Side-chain requirements of a minibinder against Opitutae phosphoglycolate phosphatase

The chosen site on phosphoglycolate phosphatase from Opitutae posed a problem of mixed chemistry. Its largely helical surface placed leucine and phenylalanine side chains among histidines and charged groups. A binder had to cover the nonpolar atoms while supplying partners for any polar groups from which it displaced water.

Target sequence: MSRVHPTRAVVFDLDGTLLNSLPLVLRAFTHAVAPFGGRPTMAMFATLGGPPERIFGDMVADPNQVPAALRRLHEYNLENQHQIEPFAGAVELLDVLAKRGIQMGVWTGRDRLSTEFLLDLHGLSTRFDSIVCGDDLDSHKPDSAGLVELLRQLDVPAAHALYVGDADVDVLGGVGANVDTILISQAREAQPAVASGAWRAVASPGEAYEWVMRCTAKVV

Starting minibinder, 90 residues: MRPRREMERYLRRLRSYLEALGFSEEDAEEIVSEARALAEAYGRARSSEERKTYIKEAIALLRGVDDPYEAFKFLWRAMRSAREYARALR

The starting design faced the site mainly with its third and fourth helices. Binder Ile55, Ile59, Pro68, Phe72 and Trp76 covered the region around target Leu78 and Phe117, and charged residues formed salt bridges nearby. Each variant was made from, and compared with, the best design so far, termed the baseline. All structures and outcomes described here are model predictions, untested by experiment.

1. The binder edits Tyr69Gln/Arg87Tyr were predicted to weaken binding. In helix 4, Gln69 kept the tyrosine's packing on target His74 and added hydrogen bonds to it and to the Arg71 backbone. Tyr87, however, abandoned the arginine's salt bridge to target Asp120 and its contacts with Ser125 and Thr126. That loss may have outweighed the gains, although the edits were not separated.

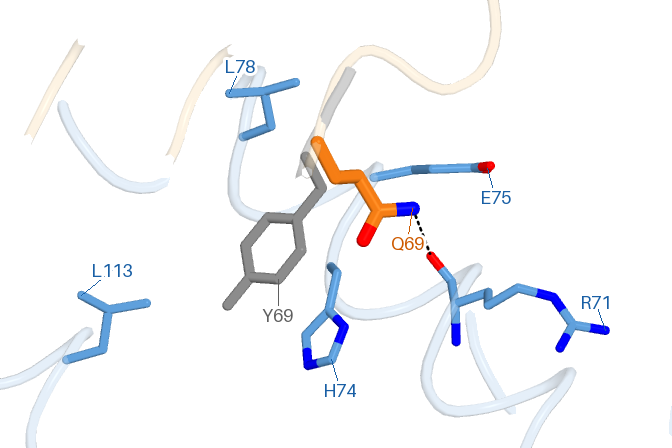
Binder Tyr69Gln near target Arg71 and His74, with the old side chain in gray, the new one in orange and target residues in blue. The close-ups each come from a single predicted structure, whose polar contacts are dashed; the text counts only contacts that most of the models share.

2. With Arg51Lys/Lys52Gln, predicted binding was much weaker. In helix 3, Arg51 had hydrogen-bonded to the backbone of target Asp120 and Leu121 and packed on Leu121; lysine retained only the bond to Asp120. Gln52 gave up a salt bridge to target Glu85, and binder Phe72 lost contact with target Phe117. Lysine's compact amine probably could not reproduce the broad hydrogen-bonding edge of arginine, but the charge lost at 52 may also have mattered.

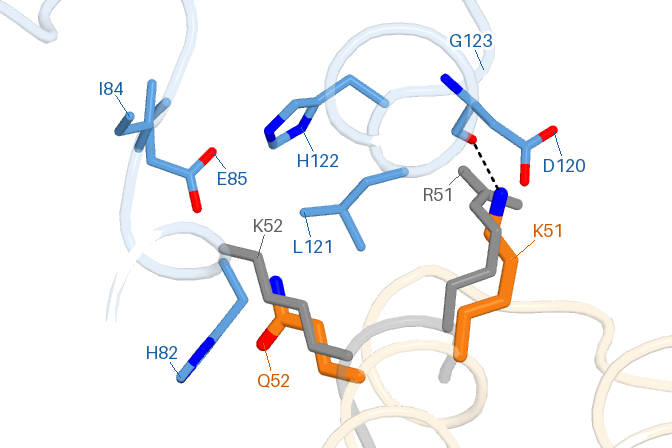
Binder Arg51Lys/Lys52Gln beside target Glu85, Asp120 and Leu121.

3. Pro68Gln/Arg87Thr was predicted to be tolerated, leaving the baseline in place. Near the start of helix 4, glutamine lay against target Leu78 as proline had. Thr87 made no lasting contact, while binder Arg80 gained packing on target Glu116. The contacts of Arg87 could therefore be lost without an evident net cost in this combination.

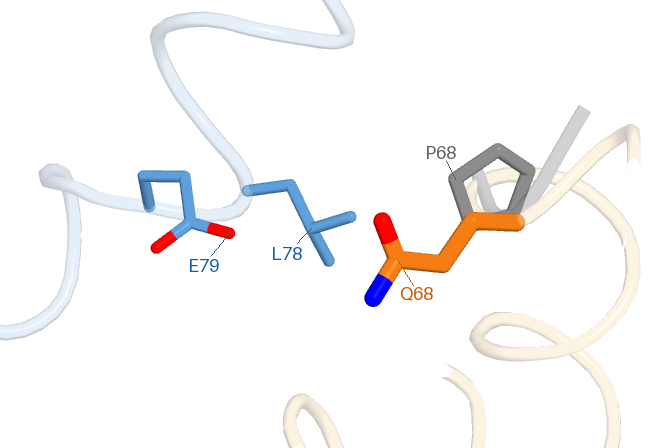
Binder Pro68Gln beside target Leu78 and Glu79.

4. Arg51His/Asp67Asn was predicted to be severely damaging. His51 no longer engaged target Asp120 or Leu121, presumably because it was too short. In the loop before helix 4, Asn67 still rested against target Arg71 but lacked the charge for the former salt bridge. New contacts from binder Arg80 and Arg83 did not compensate for these losses.

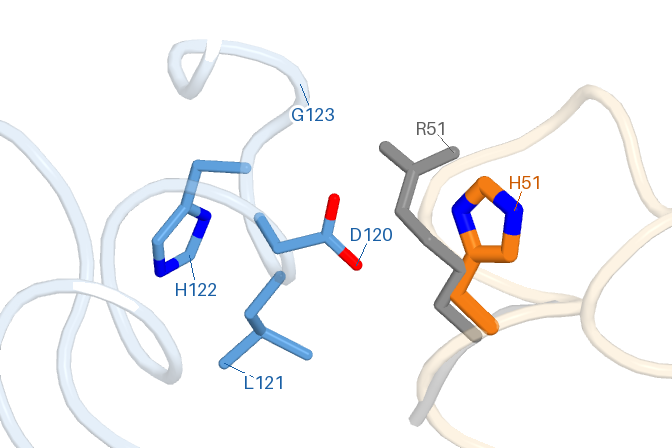
Binder Arg51His facing the target segment from Asp120 to Gly123.

5. Lys56Gln left predicted binding essentially unchanged and was not retained. The helix 3 glutamine preserved the lysine's packing on target His82 and added a hydrogen bond to it. Such an exchange may yield little when both groups could otherwise bond to water.

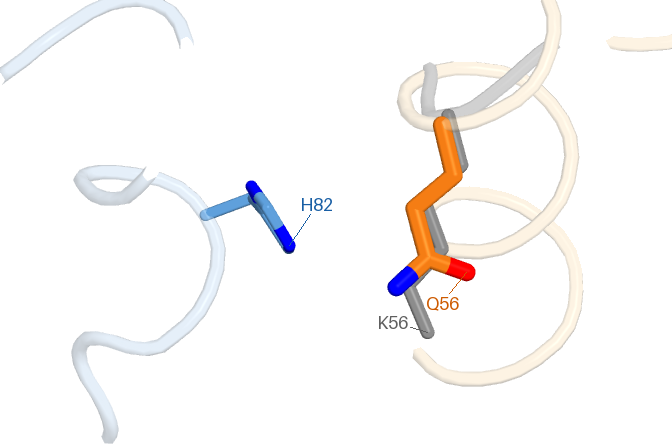
Binder Lys56Gln next to target His82.

6. Tyr69His/Trp76Phe weakened predicted binding. His69 still packed on target His74. Midway along helix 4, Trp76 had covered target Phe117 and Asp120, whereas Phe76 covered Phe117 and Glu116. Both rings were smaller and may have buried less surface, but the contacts did not reveal which edit carried the cost.

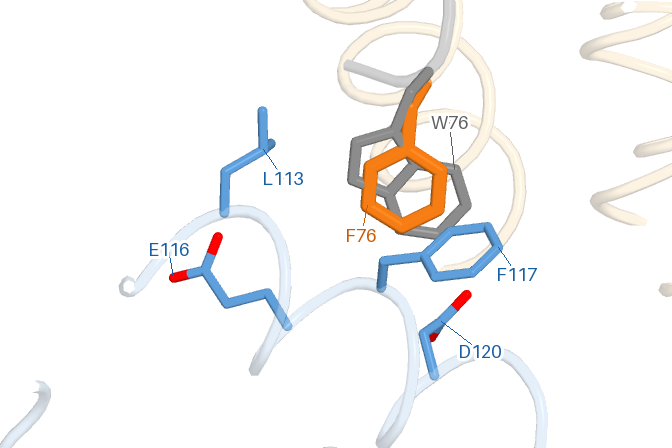
Binder Trp76Phe among target Leu113, Glu116, Phe117 and Asp120.

7. The edit Arg51Tyr was predicted to weaken binding greatly. The ring preserved packing on target Leu121, but the hydrogen bonds to the Asp120 and Leu121 backbone disappeared. As the only edit, it isolated the importance of position 51 and suggested that nonpolar contact could not replace arginine's donors. Backbone carbonyls at the end of a helix, as here, are natural partners for a positively charged guanidinium group.

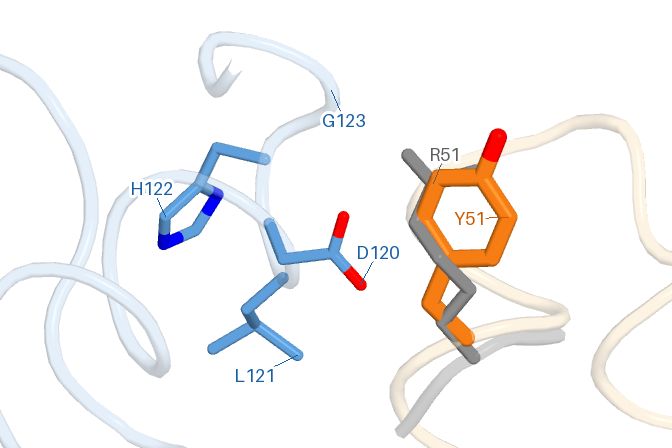
Binder Arg51Tyr opposite target Asp120, Leu121 and His122.

8. For Ser48Leu/Arg87Leu, predicted binding was weaker. Ser48, early in helix 3, had only grazed target Leu121 and His122, and leucine now packed on Leu121. Binder Arg51 meanwhile lost its packing on that residue and its bond to the Asp120 backbone, perhaps through crowding. Leu87 made no persistent contact, and binder Tyr42 lost its hydrogen bond to target Asp120. New salt bridges from binder Arg77 and Arg80 were apparently insufficient.

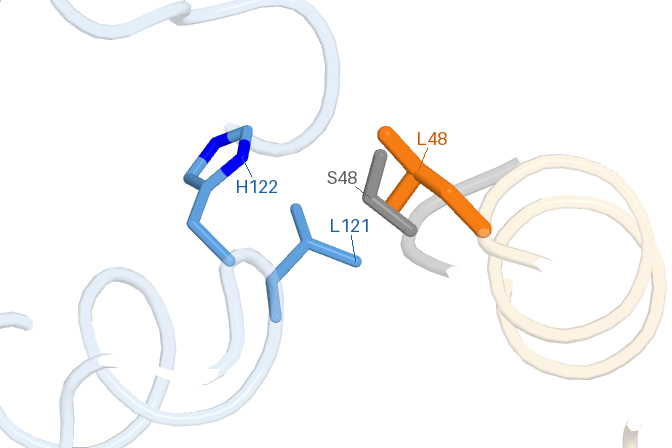
Binder Ser48Leu near target Leu121 and His122.

9. Arg80Ser/Arg87Met was predicted to be damaging. These helix 4 arginines had paired with target Glu116 and Asp120, respectively, and neither replacement held a target contact. Although binder Arg77 took over the pairing with Glu116, removing so much positive charge opposite an acidic patch was a plausible cause.

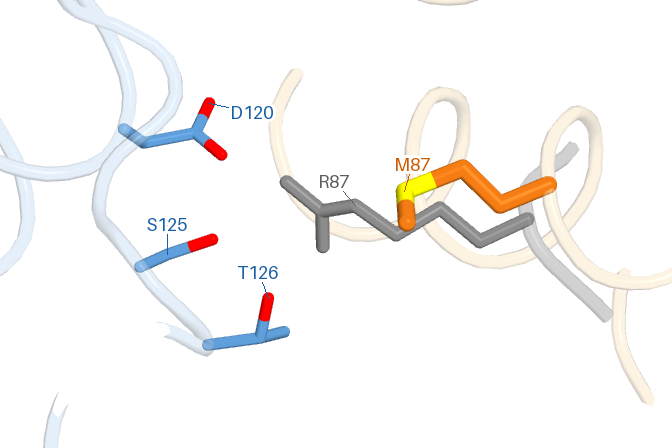
Binder Arg87Met near target Asp120, Ser125 and Thr126.

10. Ile59Val was predicted to strengthen binding and became the new baseline. Both side chains packed from helix 3 onto target Leu78, so the contacts did not explain the gain. Valine keeps isoleucine's branched, nonpolar character with one carbon fewer, which may have allowed a closer fit.

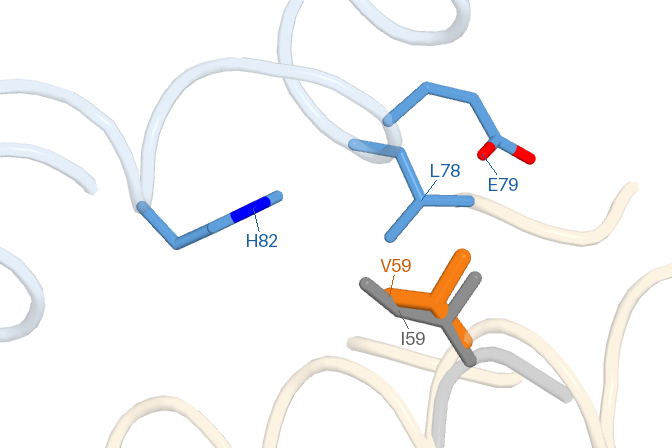
Binder Ile59Val beside target Leu78, Glu79 and His82.

11. Arg51Ile/Trp76Val proved far inferior by the score, and the baseline stood. The complex could not be modelled reliably, so no new contacts could be assigned. The edits removed the donors that had bonded to the backbone of target Asp120 and Leu121, together with the ring over target Phe117. Variant 7 suggested that losing Arg51 might alone account for much of the decline.

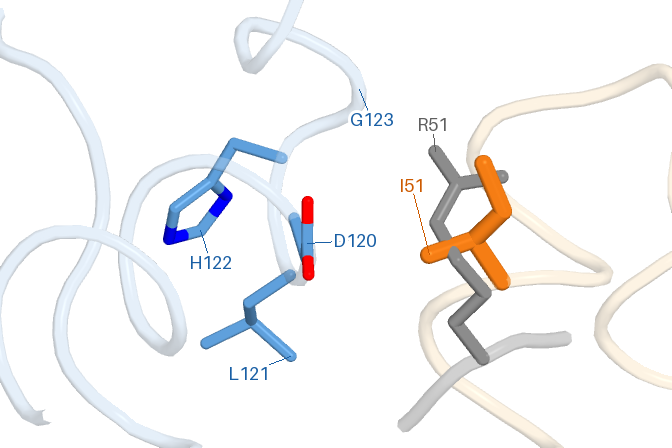
Binder Arg51Ile with the target segment from Asp120 to Gly123.

12. With Ala37Arg/Trp76Phe, predicted binding was stronger, and both edits joined Val59 in the baseline. Position 37, in helix 2, had no sustained target contact before or after. Phe76 again shifted from target Asp120 toward Glu116 while staying on Phe117, and binder Ser48 and Asp67 lost contacts. These changes did not explain the improvement. Since Phe76 had also appeared in the unfavorable variant 6, its value may have depended on context, or Arg37 may have acted indirectly.

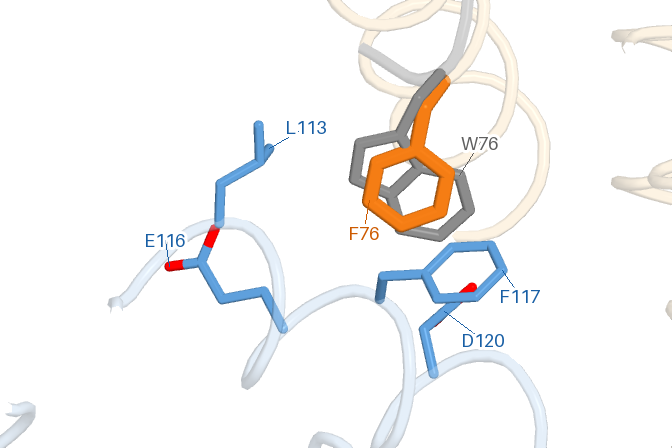
Binder Trp76Phe facing target Leu113, Glu116, Phe117 and Asp120.

13. Lys56Glu/Tyr69His made no appreciable difference to predicted binding and was set aside. Glu56 packed on target His82 and added a hydrogen bond, as glutamine had, while His69 maintained contact with target His74. Position 56 thus appeared indifferent to charge, provided that the effects of the two edits had not simply cancelled.

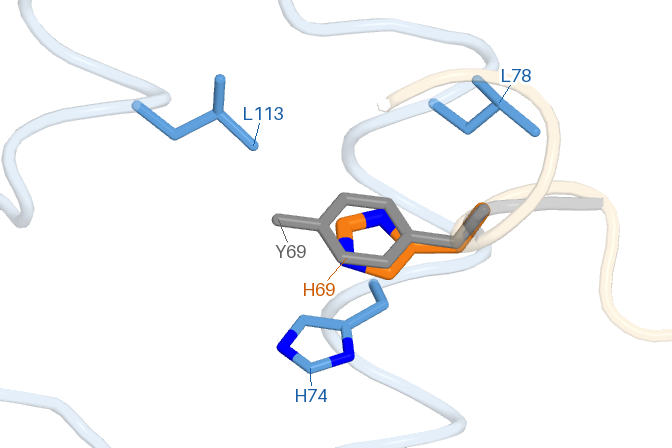
Binder Tyr69His near target His74, Leu78 and Leu113.

14. Ser48Val/Arg63Lys was predicted to be tolerated, with no gain over the baseline. Val48 established packing on target His122, while Lys63, late in helix 3, only brushed the target Glu79 with which arginine had formed a salt bridge. Binder Arg51 also lost its bond to the target Asp120 backbone. The added packing may have offset these polar losses.

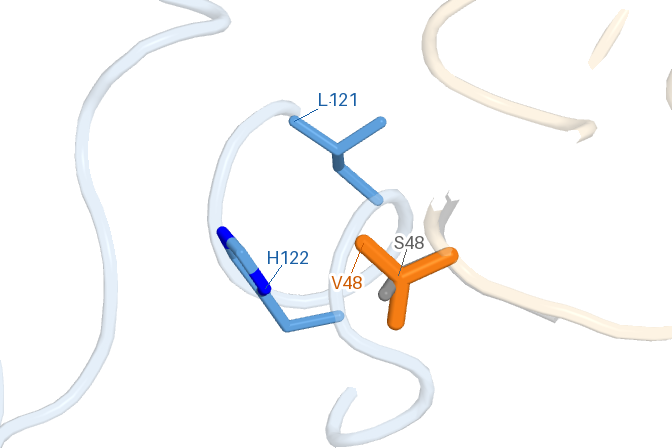
Binder Ser48Val beside target Leu121 and His122.

15. Ile55Val/Arg83His was predicted to be advantageous, and both edits were carried forward. In helix 3, Val55 kept the isoleucine's contact with target Phe117. In helix 4, His83 replaced a salt bridge to target Asp120 with a hydrogen bond and packing, and binder Phe76 additionally reached target Leu113 and Asp120. The smaller side chains may have let the helices settle closer to the target, though neither edit could be credited alone.

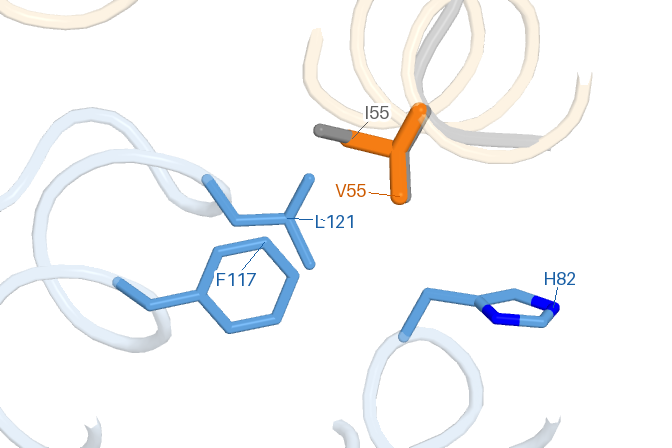
Binder Ile55Val among target His82, Phe117 and Leu121.

16. After Glu57Arg/Tyr69His, predicted binding was about the same, and neither edit was kept. Position 57 in helix 3 made no stable target contact with either charge, and His69 packed on target His74 as tyrosine had. Together with variant 13, this suggested that either ring could serve at position 69 in these backgrounds.

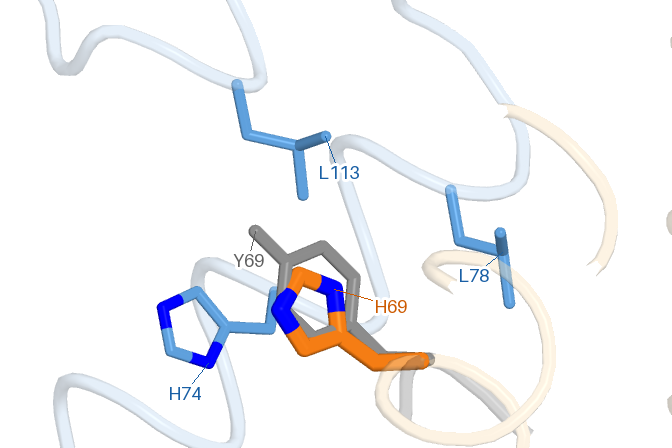
Binder Tyr69His with target His74, Leu78 and Leu113.

The best design overall was variant 15, which carried Ala37Arg/Ile55Val/Ile59Val/Trp76Phe/Arg83His. Its predicted binding was much stronger than that of the starting design, and its interface was modelled with confidence.

Final sequence: MRPRREMERYLRRLRSYLEALGFSEEDAEEIVSEARRLAEAYGRARSSEERKTYVKEAVALLRGVDDPYEAFKFLFRAMRSAHEYARALR

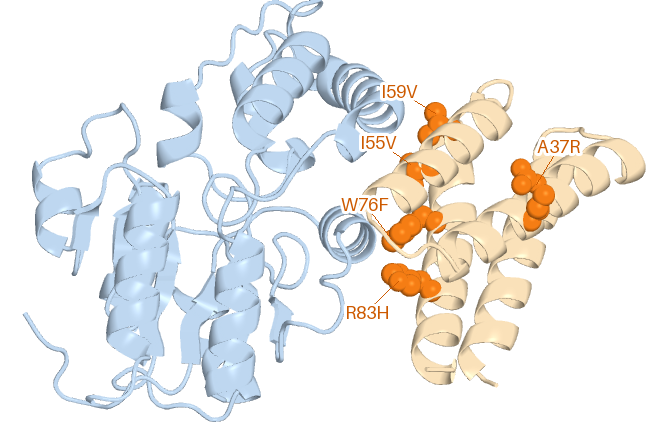
The final complex, with the target in pale blue, the binder in pale orange and the side chains that differ from the start as orange spheres.

The predictions most clearly favored arginine at binder position 51, bonded to the backbone of target Asp120 and Leu121; every variant replacing it fared far worse. Over target Leu78 and Phe117 they favored compact nonpolar side chains at 55 and 59, beside phenylalanines at 72 and 76. Of these choices, only Val59 was shown to help by itself, and Phe72 was never varied.

Around that core, the favored design offered complementary polar groups: Tyr42, His83 and Arg87 for target Asp120, Arg77 for Glu116, Lys52 for Glu85, Arg63 for Glu79 and Asp66 for Arg71. Binder position 56 accepted lysine, glutamine or glutamate, and 69 generally accepted tyrosine or histidine. The predictions argued against replacing Arg51, against stripping positive charge from the face opposite target Glu116 and Asp120, although one variant tolerated the loss of Arg87, and, more tentatively, against a side chain as large as leucine at binder position 48.